# Designing an antibody Fv against a Bacteroidaceae HTH domain-containing protein

Target sequence: MNTLVQLHRILELHQLIRSERTGHYTDLAAKLHVSVRTISNYFDELREMGAKIGFDELHTTYYYKNGFDMVYRFEIKVSSTEDNMLREEPTRISDG

Starting Fv, with heavy chain (HC) and light chain (LC) each numbered sequentially: VH: QVQLQQPGAELVKPGASVKLSCKASGYTLENDDIHWVKQRPGRGLEWIGRIIFENGDTKYNEKFKSKATLTVDKPSSTAYMQLSSLTSEDSAVYYCARGPVFSDDSFPYWGQGTTVTVSS VL: QAVVTQESALTTSPGETVTLTCRSSTGAVTGGYSANWVQEKPDHLFTGLIGGTDSRRPGVPARFSGSLIGNKAALTITGAQTEDEAIYFCALYFKTSWVFGGGTKLTVL

This is the structural model for those sequences.
């Protein structure tokens, strides 16, 4: 649960930066319900992924200086082995 | 267009402590962190640490954790660095630098530096 | 811990293109290291030139550019001028701390 919550928060932070709607870093901490230290850690993680992040004083927002975007696809599937798989018996070679 | 003011020199004795100041003007500091950097001739620059002005949150270079203490005084727009247990190795020019918190542009503006001389 | 390495000295001539490099002991320098380039002129005059690897600061002449070349961060001066004679430091953001290189003394003759 904590791992999924952190992933959700990092993705939300990403979307705020990409849409240039972050506000001040304290606003980010409030919006995401985390400490400033946690926000700092999230920024570090985004940078490790290749993000280049600036701050626009006029519009009071962080923004990406590069074309950074996180594109992901998350699917949960439960496959039935009866429907999709036919396991063949191994061919045995008898001693002769 | 002076943005960071530092005293020019401090003369101190071995074993003592010194508190260096960095007074900001022109911009509000609430969106900035203040970095401290040590320069000795031939040794390049060493990052000591940074403090977020608004809330006092600090990060330190491990090398300096027991040497330096960073603080801020919001009413005077001043950041401080205290250096403890001074030795000749601490004789250097110390700079403060500022930039937006969490921005990749961390060192746009620098003070003129304070020359600390630890006399024997 | 991480060591950031720069050429100790380079010599160029007015009008020439010179490239300064910045290497990390931990491996290739990527955009995540957020390379910053800082110029030191005489009397301890420090000026930030480049942040975020390639973002030139307002007021910095267009002849200065930042990039990644091979496994290193690079500062390129296209058409060097005599006033570009200075010491140039790079700083890389490694995990939770900044590490400066030793500086490159650029001489323009």

All structures and effects described here are computed, and none has been confirmed by experiment.

## The three heavy-chain loops

What does HC Ser103Thr, in CDR-H3, do to the starting design?

Result: It is predicted to be beneficial and becomes the reference. Serine only grazes the target, whereas threonine rests against target Ile53, Gly54 and Tyr62. The added methyl probably fills space along these strands, outweighing a lost salt bridge between HC Asp104 and target Arg47.

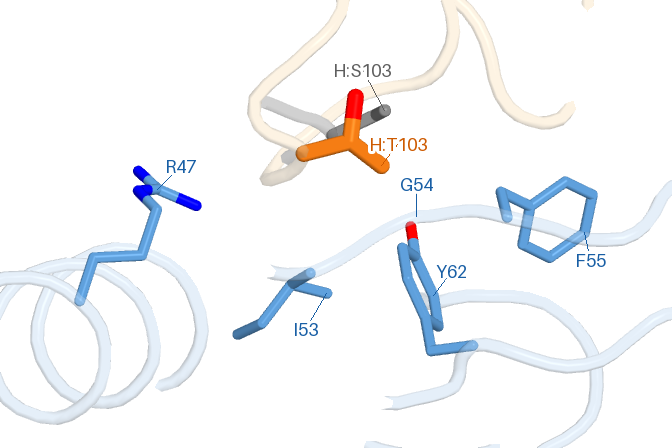
HC Ser103Thr near target Ile53, Gly54 and Tyr62, with the old side chain gray, the new one orange and target residues blue. Only one of the repeated predictions is pictured each time, with dashes for its possible hydrogen bonds; only those that persist from model to model count as bonds in the text.

Does the longer acid of HC Asp57Glu, in CDR-H2, make a difference?

Result: The substitution is predicted to be neutral and is not kept. Either acid forms a salt bridge with target Arg37, whose flexible side chain can presumably accommodate both lengths.

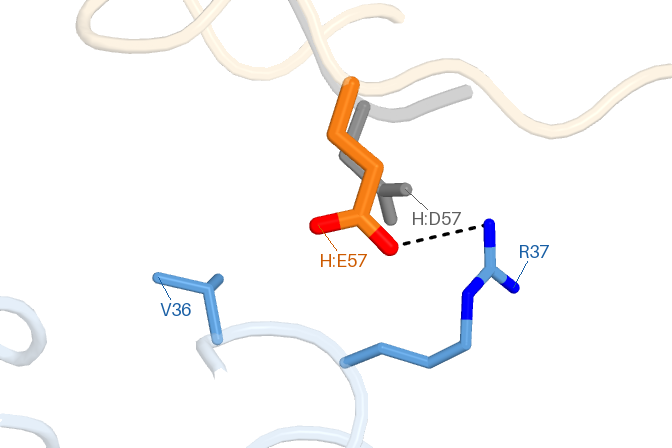
HC Asp57Glu beside target Val36 and Arg37.

What happens with HC Asn31Tyr/Ile52Val, spanning CDR-H1 and CDR-H2?

Result: Predicted affinity falls, and the reference stands. Tyrosine reaches target Thr60 but gives up asparagine's hydrogen bonds to target Tyr62 and the Tyr25 backbone. The shorter valine loses most of its contact with that same Tyr25. Either change could be responsible.

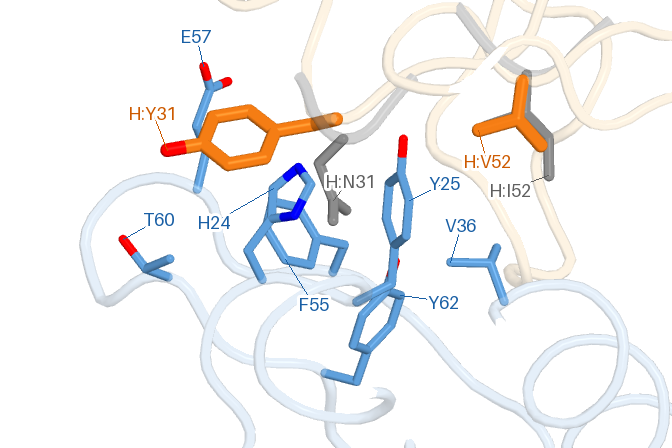
HC Asn31Tyr/Ile52Val with target His24, Tyr25, Phe55, Thr60 and Tyr62.

## CDR-H3 and neighboring CDR-L3

How does the interface respond to HC Phe102Gly?

Result: This variant is computed to be unfavorable and is dropped. The phenyl ring sits among target Tyr25, Ile39, Ser40 and Phe43. Glycine preserves the backbone hydrogen bond to target Arg47 but vacates this largely hydrophobic pocket, the likely source of the penalty.

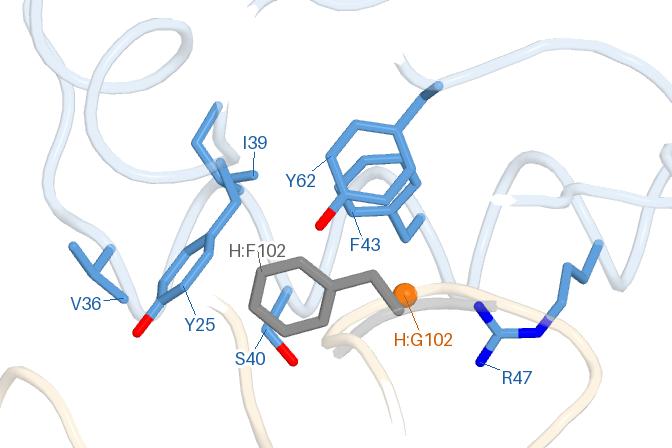
HC Phe102Gly amid target Tyr25, Ile39, Ser40, Phe43 and Arg47.

And what of introducing a positive charge with HC Pro100Lys?

Result: It is predicted to be deleterious, so proline stays. Lysine trades contact with target Phe55 for a salt bridge to target Glu57, while HC Asn31 and Asp104 each lose a hydrogen bond to the target backbone. Proline's rigidity may hold the loop in a shape worth more than the new charge pair.

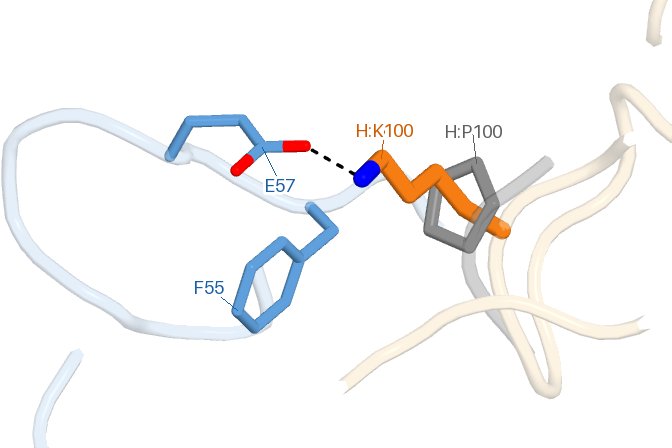
HC Pro100Lys near target Phe55 and Glu57.

What follows from combining HC Thr103Asn with LC Tyr93Phe, in CDR-L3?

Result: Predicted affinity falls sharply, and the pair is discarded. In the reference, HC Thr103 lies against target Ile53, Gly54 and Tyr62, while LC Tyr93 has no consistent partner. The variant cannot be placed reliably on the target, so contacts cannot explain the loss or assign it to either substitution.

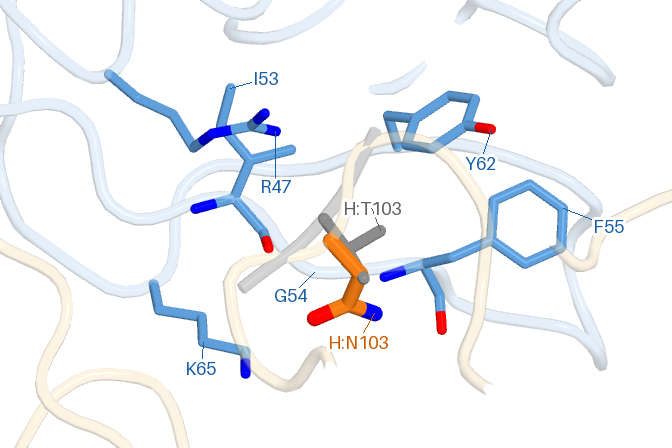
HC Thr103Asn with target Ile53, Gly54 and Tyr62.

## CDR-H1 and CDR-H2 around target Tyr25

How does an imidazole ring fare in HC Asn31His?

Result: Histidine is computed to be unfavorable and is not retained. It still touches target His24 and Phe55, but hydrogen-bonds to target Glu57 in place of Tyr62 and the Tyr25 backbone. The compact amide seems better matched to those partners in this reference.

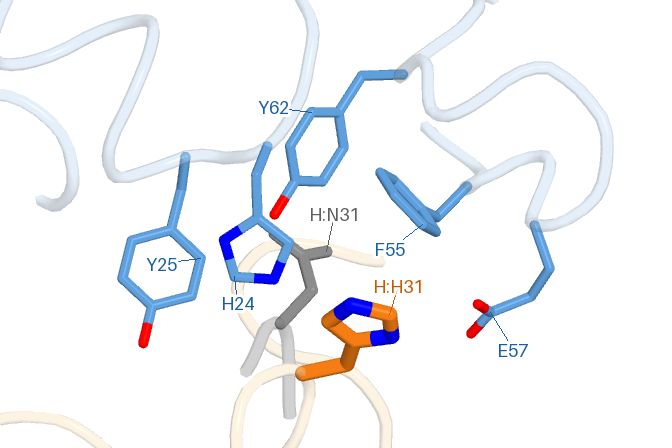
HC Asn31His among target His24, Tyr25, Phe55, Glu57 and Tyr62.

What comes of removing an amide with HC Asn55Ala?

Result: Predicted affinity rises, making this variant the reference. Asparagine only brushes target Tyr25 and Val36, while alanine settles against Val36, a natural partner for a methyl group. CDR-H2 may sit closer overall, since HC Arg50 gains a hydrogen bond to target Ser40. Meanwhile, HC Asn31 loses its bond to the target Tyr25 backbone, and HC Pro100 leaves target Phe55.

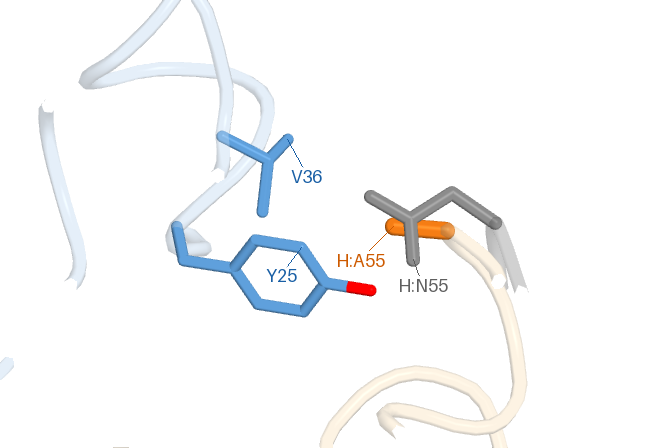
HC Asn55Ala beside target Tyr25 and Val36.

Does moving a branch point with HC Ile52Leu matter?

Result: Predicted affinity holds steady, and isoleucine remains. Both isomers lie against target Tyr25, suggesting that hydrophobic reach matters more than exact shape. Polar contacts gained and lost elsewhere have no clear net effect.

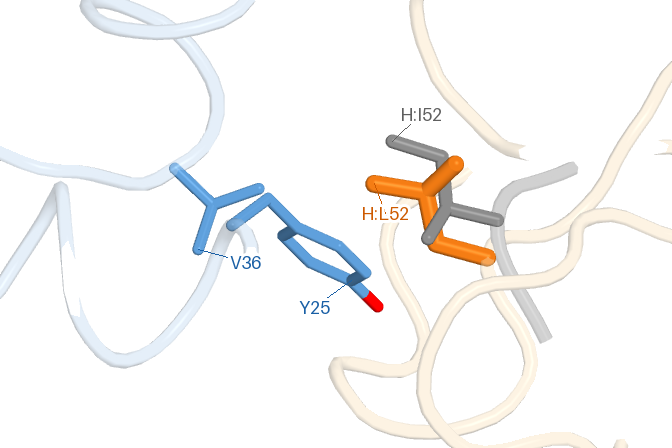
HC Ile52Leu next to target Tyr25 and Val36.

## The central pocket and the edge around target Lys52

What does the larger ring of HC Phe102Trp do?

Result: It is predicted to be strongly deleterious and is set aside. Tryptophan adds contact with target Val36 and a hydrogen bond to target Ser40. However, the backbone bond to target Arg47 disappears, and HC Arg50 and Lys59 both lose their bonds to Ser40. The indole probably crowds the pocket and displaces its neighbors.

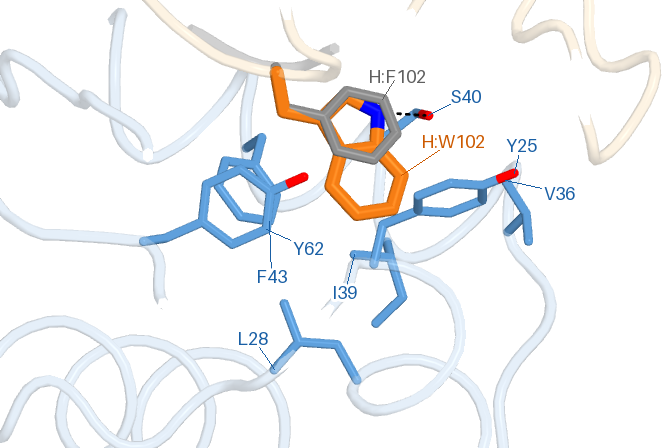
HC Phe102Trp amid target Tyr25, Val36, Ile39, Ser40, Phe43 and Tyr62.

What if one acid is removed and another added, through HC Asp57Ser with LC Gly52Asp in CDR-L2?

Result: The pair is computed to be highly unfavorable, leaving the reference unchanged. Serine abandons the salt bridge to target Arg37. The new LC aspartate pairs with target Lys65 and touches target Lys52, but loses glycine's backbone hydrogen bond to the latter. Losing the Arg37 anchor is a plausible cause, though neither substitution is tested alone.

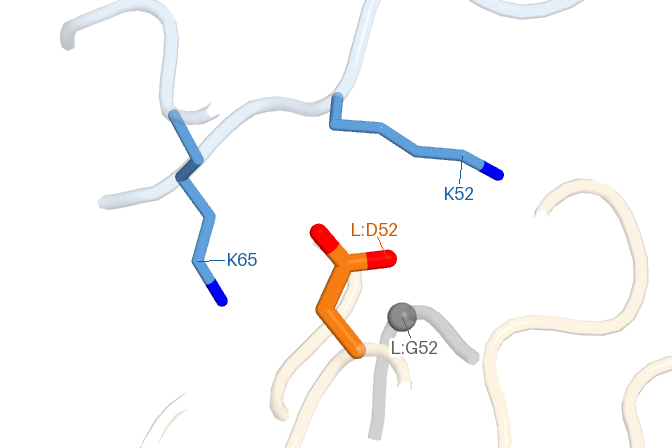
LC Gly52Asp near target Lys52 and Lys65.

How is the bulkier side chain of HC Thr103Ile received?

Result: Predicted affinity falls, so threonine is retained. Isoleucine keeps the contacts with target Gly54, Phe55 and Tyr62 and adds Ile53, which does not explain the decline. The site may have room for only a small residue, or may prefer a hydroxyl.

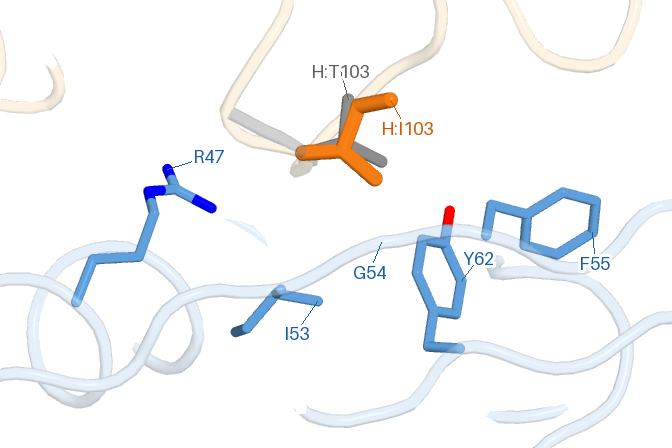
HC Thr103Ile against target Ile53, Gly54, Phe55 and Tyr62.

What is the effect of HC Asp104Thr together with LC Gly31Val, in CDR-L1?

Result: The combination is computed to be favorable and becomes the reference. Threonine preserves aspartate's hydrogen bonds to the target Ile53 backbone and adds contact with target Arg47. Valine reaches target Gly50 and Lys52, where glycine had no steady contact. Both may extend the packed surface, but their contributions cannot be separated.

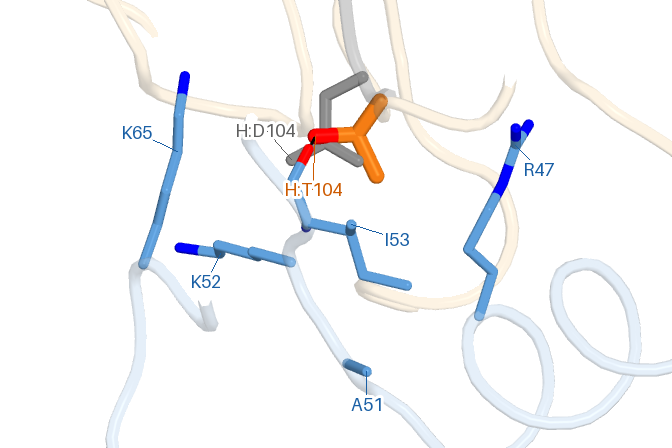
HC Asp104Thr with target Arg47, Lys52 and Ile53.

## The rim around target His24

What does HC Asn31Tyr do by itself in this reference?

Result: It is predicted to be neutral and is not adopted. Tyrosine keeps the contacts with target His24 and Phe55 and extends to Glu57. Asparagine no longer makes its earlier hydrogen bonds, so there may be less to lose. That changed background also prevents blaming HC Ile52Val alone for the earlier decline.

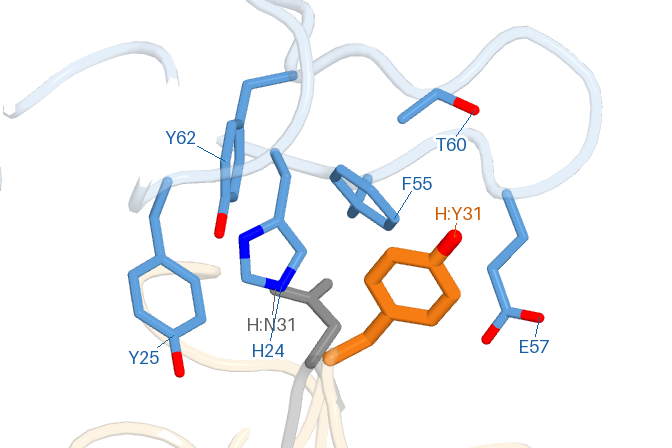
HC Asn31Tyr near target His24, Phe55 and Glu57.

And when the same tyrosine accompanies a CDR-H3 substitution, in HC Asn31Tyr/Val101Ala?

Result: Predicted affinity is essentially unchanged, and the reference stands. Tyrosine now lies against target His24 and Tyr25, leaving Phe55. Alanine preserves valine's contact with target Tyr25 and its backbone hydrogen bond to target Tyr62, so valine's branches appear dispensable here.

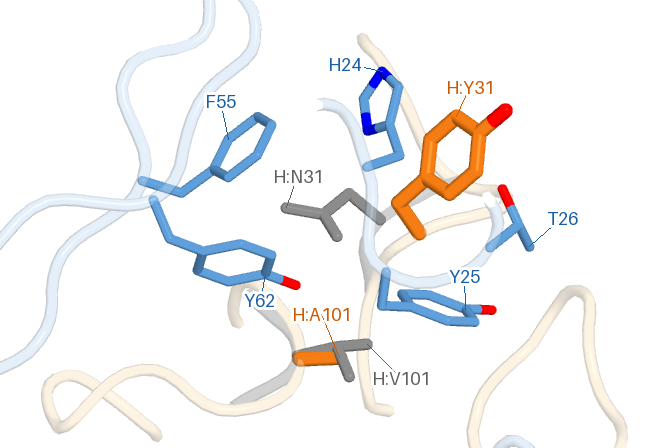
HC Asn31Tyr/Val101Ala with target His24, Tyr25, Phe55 and Tyr62.

## The whole interface

The best design carries HC Asn55Ala/Ser103Thr/Asp104Thr and LC Gly31Val. Its interface is confidently modelled, and its predicted affinity is far above that of the starting Fv.

Final sequence: VH: QVQLQQPGAELVKPGASVKLSCKASGYTLENDDIHWVKQRPGRGLEWIGRIIFEAGDTKYNEKFKSKATLTVDKPSSTAYMQLSSLTSEDSAVYYCARGPVFTTDSFPYWGQGTTVTVSS VL: QAVVTQESALTTSPGETVTLTCRSSTGAVTVGYSANWVQEKPDHLFTGLIGGTDSRRPGVPARFSGSLIGNKAALTITGAQTEDEAIYFCALYFKTSWVFGGGTKLTVL

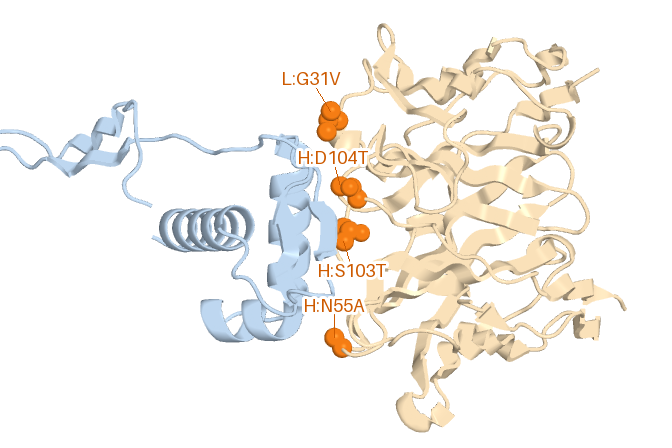
The final complex, with the target pale blue, the binder pale orange and side chains that differ from the start as orange spheres.

What does this target want from a binder? The predictions favor a closely fitted CDR-H3. Phenylalanine at HC 102 fills the pocket of target Tyr25, Ile39, Ser40 and Phe43, and threonine at HC 103 lies along the strand from target Ile53 to Phe55. HC 104 hydrogen-bonds to the target Ile53 backbone, with threonine there and valine at LC 31 favored as a pair.

In CDR-H2, the predictions favor alanine at HC 55 against target Val36, isoleucine or leucine at HC 52 against target Tyr25, and either acid at HC 57 facing target Arg37. Further salt bridges join HC Lys59, HC Asp105 and LC Asp54 to target Asp44, Lys65 and Lys52, respectively.

They disfavor emptying or enlarging HC 102, isoleucine at HC 103, lysine in place of HC Pro100 and, in the background tested, histidine at HC 31. An added contact or salt bridge is not enough for a predicted gain, especially when existing hydrogen bonds give way.